# A minibinder against a bacterial rhodanese domain-containing protein

A helical tyrosine, set between a proline and a methionine, was the landmark of this site on the target, a bacterial rhodanese domain-containing protein. Several phenylalanines and a loop of mixed polar and hydrophobic residues also lined the site.

Target sequence: MSKIKKVAVIGGTGLIGSKAVKLLQDAGHEAVVASSRNGINAYTGEGLAAALAGADAVIDVSNMMSFDKTVITDFFATSSSNLTIAEKAAGVRHHVVLSIVNADQLAANPYMAGKLAQEETVAASGQGYTIVRATQFHEFIETLAGAYAADGAVKVPDTDFQPIAADDVAAALVEAALGEPRNGTVDLAGPERGPFESFIRTYLDARGDARPVKADEAVDYFGAPVVAGSLVPGGDYIKGRITLTEWLKA

Starting minibinder, 64 residues: MRLKDLSEEKYRKAVQLIAMYTFDQGYTIKDVGENVQEDPELEKKFKELFKEHVGVEVDIEEMD

Modelled complex:
Amino acid sequence: MSKIKKVAVIGGTGLIGSKAVKLLQDAGHEAVVASSRNGINAYTGEGLAAALAGADAVIDVSNMMSFDKTVITDFFATSSSNLTIAEKAAGVRHHVVLSIVNADQLAANPYMAGKLAQEETVAASGQGYTIVRATQFHEFIETLAGAYAADGAVKVPDTDFQPIAADDVAAALVEAALGEPRNGTVDLAGPERGPFESFIRTYLDARGDARPVKADEAVDYFGAPVVAGSLVPGGDYIKGRITLTEWLKA
Amino acid sequence: MRLKDLSEEKYRKAVQLIAMYTFDQGYTIKDVGENVQEDPELEKKFKELFKEHVGVEVDIEEMD
Repeated sequence: MSKIKKVAVIGGTGLIGSKAVKLLQDAGHEAVVASSRNGINAYTGEGLAAALAGADAVIDVSNMMSFDKTVITDFFATSSSNLTIAEKAAGVRHHVVLSIVNADQLAANPYMAGKLAQEETVAASGQGYTIVRATQFHEFIETLAGAYAADGAVKVPDTDFQPIAADDVAAALVEAALGEPRNGTVDLAGPERGPFESFIRTYLDARGDARPVKADEAVDYFGAPVVAGSLVPGGDYIKGRITLTEWLKA
Repeated sequence: MRLKDLSEEKYRKAVQLIAMYTFDQGYTIKDVGENVQEDPELEKKFKELFKEHVGVEVDIEEMD
């Protein structure tokens, strides 16, 4: 008989978490859906012992919305500390956490600073772990086009870009959770690397939007100064399968 | 003021503000509106930042 695993998905009702839960269940594994909606809260510690009982691994894709850097940082550090402590008490051997490619280089952005604190807490915990740093999601492209709108055009940072589908992110997290701890970080990126403006052009064309797209060296990435490689892996990475064009057709 | 009634410049500032703090999470503008309505402290902070950075009052219920 195949080894059936039990995996707790923290943030299991969100974009990535729900996809990870479905993938686990479709493969015949048990998925524990943990969210504040069902009384399981990594920040407060509520419900963690019960949720993690008998679990082989944890996937942490939990998140929170705040407009305060200190609150964001506290959430990620405290949640990760509570999770890894409860995991060790329960005999869970693998903590998988979703982070962001080059978060450490982008820490001028308050959310990135929070993700860096999350990574540091996990790495110092003594728990077996894998940090999966993903590039920007296809699902985010609409927000990016809006954020960079200017004077009838879209002006984006002069950088490479390598967007990835949420489905590919979930698949990579599940594969990691079913395997052995890397006790380190792995980058995950979409199948195509190219200029940021090219991906915005692809999105706008799919929507029938004729606005010109321009790259501008002076444009930062939401408060973080950037260079050509700031938004893509600097070395080896796990490659997603779904191109932006394929994702837009779905 | 509704997001869709903003000038292009103010709309850009609004979306940039939201993305700066919700970055790579897949939240839509509607999701942000719903979340801030459910949490008085979040709503207060968001309205303050929105007024500061965009220059107008936001209509939380019209963030679509």

All structures and effects on binding described here were computed by a predictive model, and none was measured at the bench.

## The target's N63–F67 loop and its surroundings

The first mutant, Q25V, replaced a binder loop glutamine that hydrogen-bonded to target N63 and rested against target Y111. Predicted binding showed a large loss relative to the starting design, which remained the running best. No reliable bound pose emerged, perhaps because valine is shorter and has no amide to pair with N63.

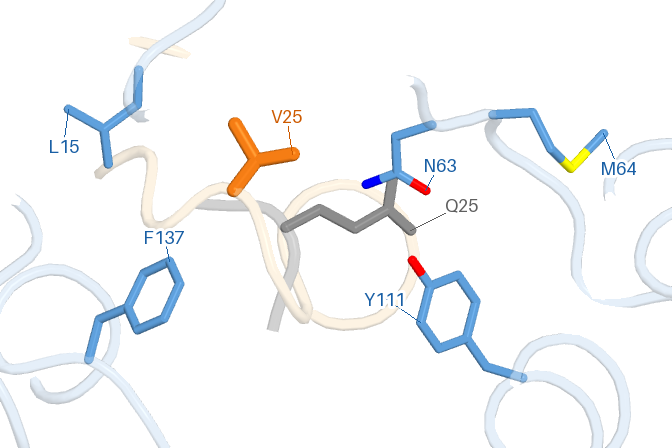
Q25V near target N63, Y111 and F137, with the old side chain in gray, the new one in orange and target residues in blue. The close-ups each come from a single predicted structure, whose polar contacts are dashed; the text goes by what most predictions agree on, which may be fewer bonds.

In M20S+D24S+F46W, binder M20 had touched target P110 and made a backbone hydrogen bond to N109. Binder D24 had met target I100, Q136 and F140, and binder F46 target F67. Swapped into the running best, the trio severely impaired predicted binding. The model could not place the mutant with confidence, and no single replacement could be blamed.

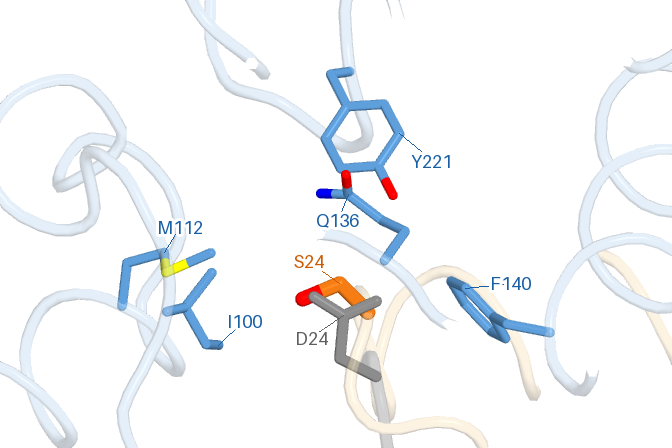
D24S with target I100, Q136 and F140.

E8A+G26S+L49Y altered binder E8, which met target A150 and hydrogen-bonded to the D151 backbone; binder G26, which grazed target L15; and binder L49, which lay against target F67. My read of the prediction: probably a large loss in affinity. The pose was uncertain. A lost hydrogen bond, a less flexible loop or crowding at F67 could each have contributed.

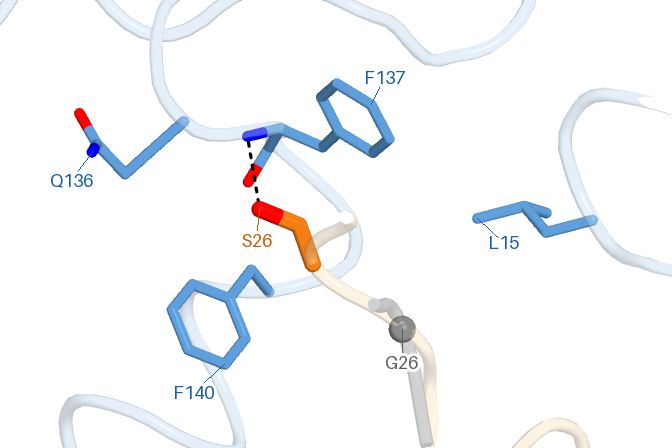
G26S with target L15, Q136, F137 and F140.

Y21T removed a ring in binder helix 1 that lay against target S66, F67 and P110. The computed result for binding was a loss relative to the running best. No dependable contacts could be read, but threonine plausibly could not cover the same surface.

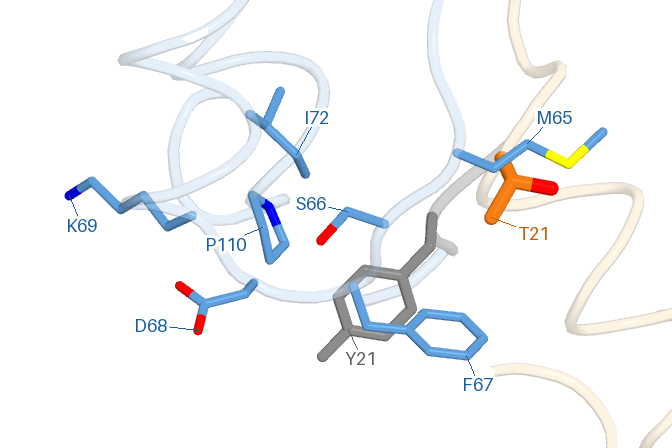
Y21T with target S66, F67 and P110.

Y21A cut the same ring back to a methyl group. Introduced into the running best, it impaired modelled binding and again left the pose unresolved. Since alanine suits a helix well, the missing ring seemed the likeliest cause of both Y21 results.

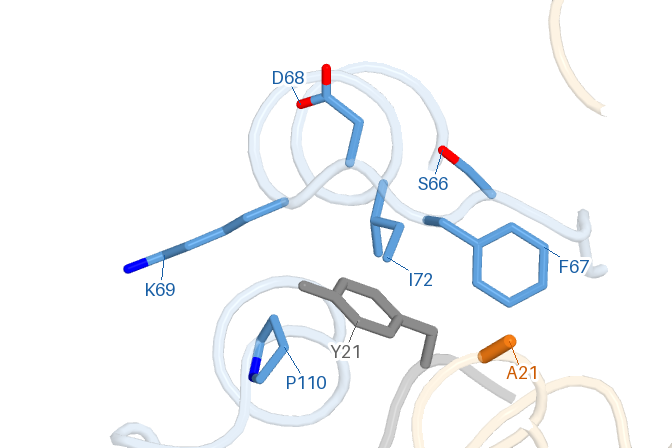
Y21A laid onto the earlier design's pose, with target S66, F67 and P110.

A19G+Q25M+Y27A changed binder residues that touched, respectively, target F222, the N63 and Y111 pair, and M65. I read the prediction as a probable steep fall in affinity. No convincing complex formed. As with Q25V, the amide was gone, but a helix-loosening glycine and a lost tyrosine ring were equally possible causes.

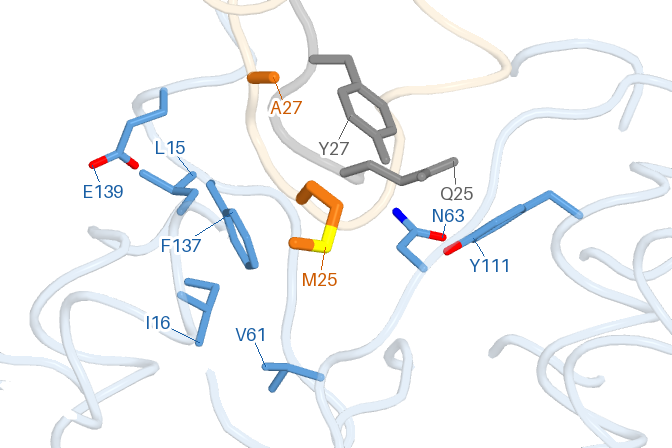
Q25M and Y27A with target L15, V61, N63 and Y111.

K45F put a ring in binder helix 3, where lysine had leaned on target F67. Predicted binding came out far below that of the running best. There was no trustworthy pose, so contacts could not explain why.

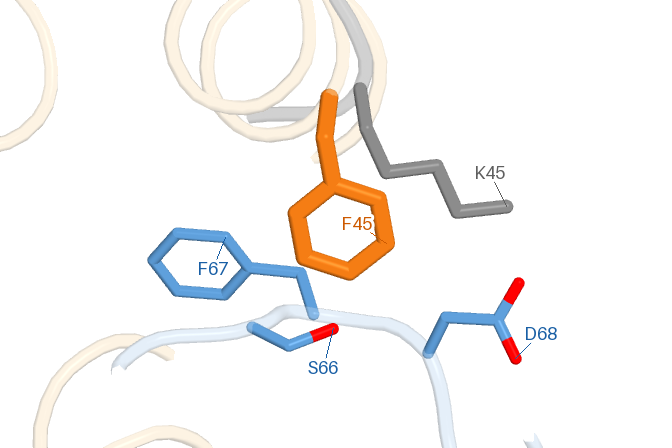
K45F laid onto the earlier design's pose, with target S66, F67 and D68.

## The end of binder helix 1 and the target's aromatic cluster

In F23L+Y27S+F46A, binder F23 had nestled among target I100, Y111, M112, F140, Y221 and F222, while binder Y27 and F46 met target M65 and F67, respectively. Swapped in together, these replacements sharply impaired computed binding. The binder found no clear placement. Removing three rings may have stripped too much hydrophobic surface, though their separate effects were unknown.

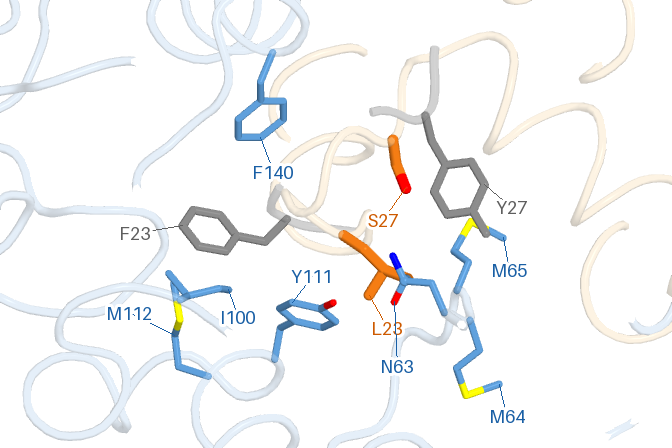
F23L and Y27S with target M65, I100, Y111 and F140.

Q16E+T22S+F23M replaced that same phenylalanine, along with binder Q16, which touched target A147 and hydrogen-bonded to its backbone, and binder T22, which touched target M65. My read of the model: probably a large gain in affinity. This mutant became the running best.

Binder E16 only brushed target F67, binder S22 met target F140, and binder M23 lay against target Y111 and F222. Elsewhere, binder Y21 gained target N63 and M64, and binder D24 reached target K115. A smaller serine and a flexible methionine may have let the helix settle differently, but no replacement was tested alone.

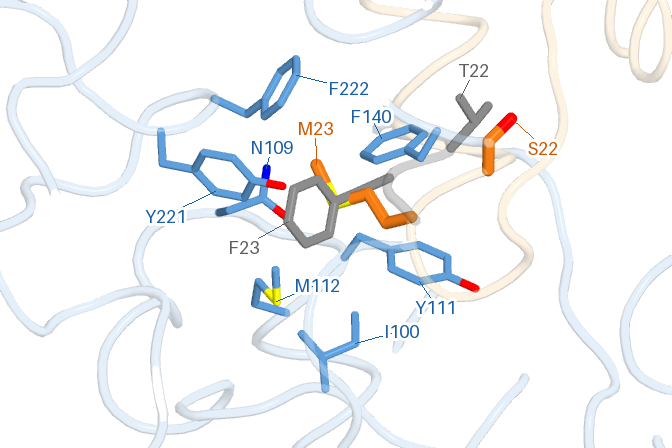
F23M and T22S with target Y111, M112, F140 and F222.

## The flanks at target F67 and T143–A147

H53R replaced a histidine in binder helix 3 that now rested on target F67. Modelled binding showed a large loss relative to the running best. The arginine held no consistent target contact, although binder N35 gained a hydrogen bond to target R37. A compact ring probably suited the phenylalanine better than a long, charged chain.

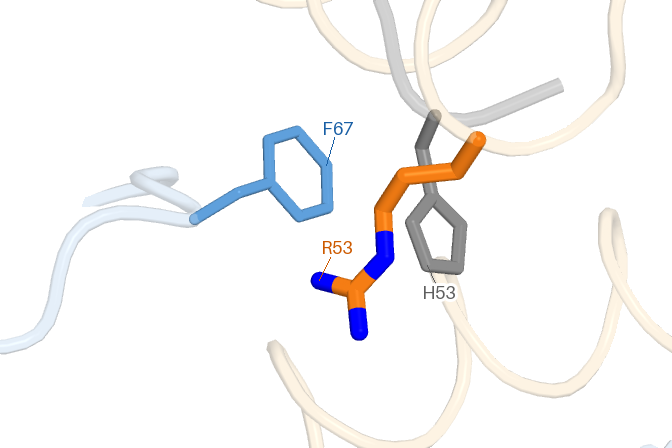
H53R with target F67.

V15L enlarged a residue in binder helix 1 that sat on target T143, G146 and A147. Placed in the running best, it boosted predicted binding and was carried forward.

Leucine kept the same partners. Binder E8, I18 and M23 gained target A149, T143 and M112, respectively, while binder Y21 lost target M64 and binder Y27 lost a backbone hydrogen bond to target T143. Leucine reaches further and favors helices more than valine, so it may have better filled the shallow surface over glycine and alanine.

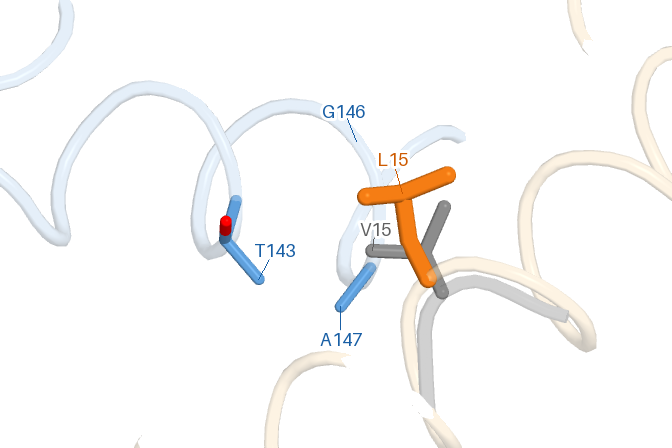
V15L with target T143, G146 and A147.

## The binder loop facing target Y111 and K115

D24F replaced a binder aspartate that touched target I100, Y111 and K115, with a hydrogen bond to the tyrosine and a salt bridge to the lysine. I took the prediction to mean a probable large loss in affinity.

The ring lay instead against target N109, Y111 and F222, with a backbone hydrogen bond to Y221. Binder L17, M20 and Y21 lost target M65, P110 and N63, respectively. The new packing apparently could not make up for the carboxylate's interactions.

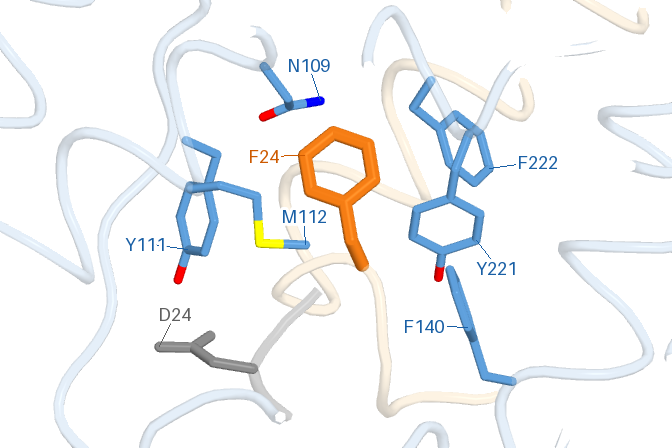
D24F with target N109, Y111, Y221 and F222, the old binder laid onto the new pose.

D24E kept the charge facing target K115 and Y111 but lengthened the side chain by one methylene. The result for predicted binding was a loss relative to the running best. Glutamate retained the salt bridge and hydrogen bond and also touched target L98, but binder Y21 lost target N63. The extra length may have nudged the neighboring helix out of place.

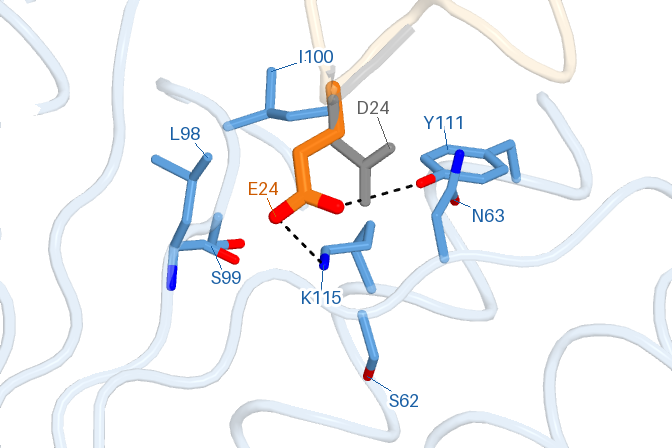
D24E with target L98, I100, Y111 and K115.

D24W exchanged the same salt-bridging aspartate for a bulky indole. Swapped into the running best, it greatly impaired computed binding. Tryptophan met target Y111 and F222 and made a backbone hydrogen bond to Y221, but did not engage K115.

Binder M20 traded target P110 and Y111 for S66, binder M23 gained target N63 and L98, and binder L17 lost target M65. The series suggested that position 24 needed both negative charge and short reach.

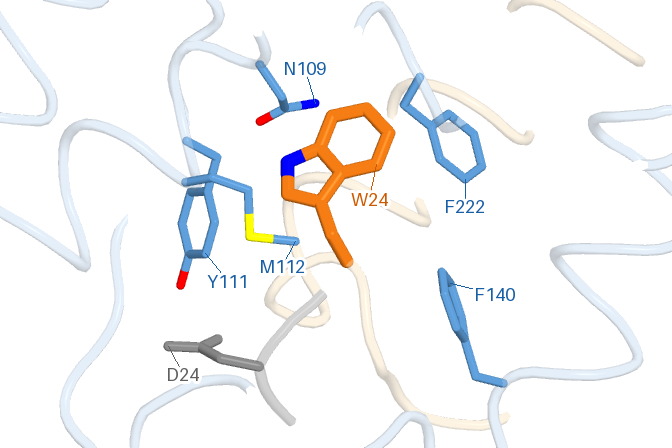
D24W with target Y111 and F222, the old binder laid onto the new pose.

## Binder helix 3 and target M65

F46S removed a binder ring that, in the running best, lay against target M65. My read of the computation: probably a large drop in affinity. Serine only skimmed target F67, while binder E8 lost target A149 and A150 and binder Y11 lost target G146. These losses on another helix suggested that the ring also braced the binder's fold.

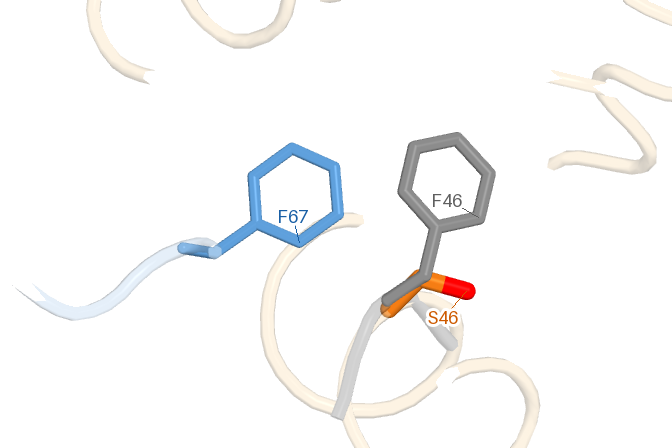
F46S with target F67, the old binder laid onto the new pose.

## The whole interface

The best design overall carried V15L+Q16E+T22S+F23M. It was predicted to bind far better than the start, with a confidently modelled interface.

Final sequence: MRLKDLSEEKYRKALELIAMYSMDQGYTIKDVGENVQEDPELEKKFKELFKEHVGVEVDIEEMD

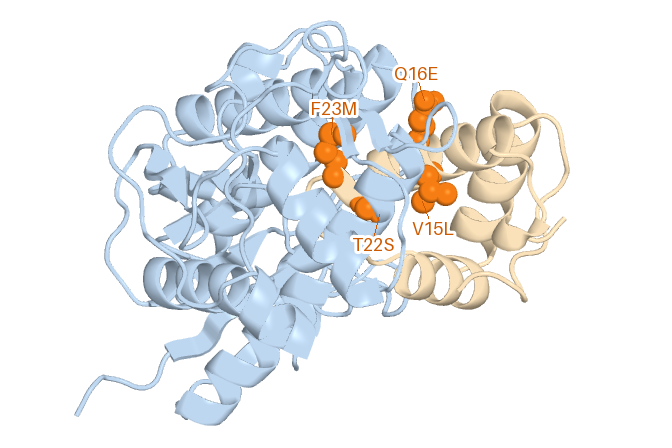
The final complex, with the target in pale blue, the binder in pale orange and side chains that differ from the start as orange spheres.

The predictions favored a largely hydrophobic helix followed by a precisely fitted polar loop. On the helix, that meant leucine at binder position 15 over target T143, G146 and A147. Serine at 22 against target F140 and methionine at 23 against target Y111, M112 and F222 were favored as a set with glutamate at 16. In the binder loop, the model preferred a short aspartate at 24 for target K115 and Y111, and glutamine at 25, which ended beside target N63 and hydrogen-bonded to the V61 backbone. It also favored keeping the rings of binder Y21, F46 and H53 along target N63, M65 and F67.

The replacements to avoid, by these predictions, were small side chains at binder 21 or 46, a longer acid or an aromatic at 24, valine at 25, phenylalanine at 45 and arginine at 53. Even beside the target's aromatic residues, size and polar pairing appeared to matter more than added hydrophobic bulk.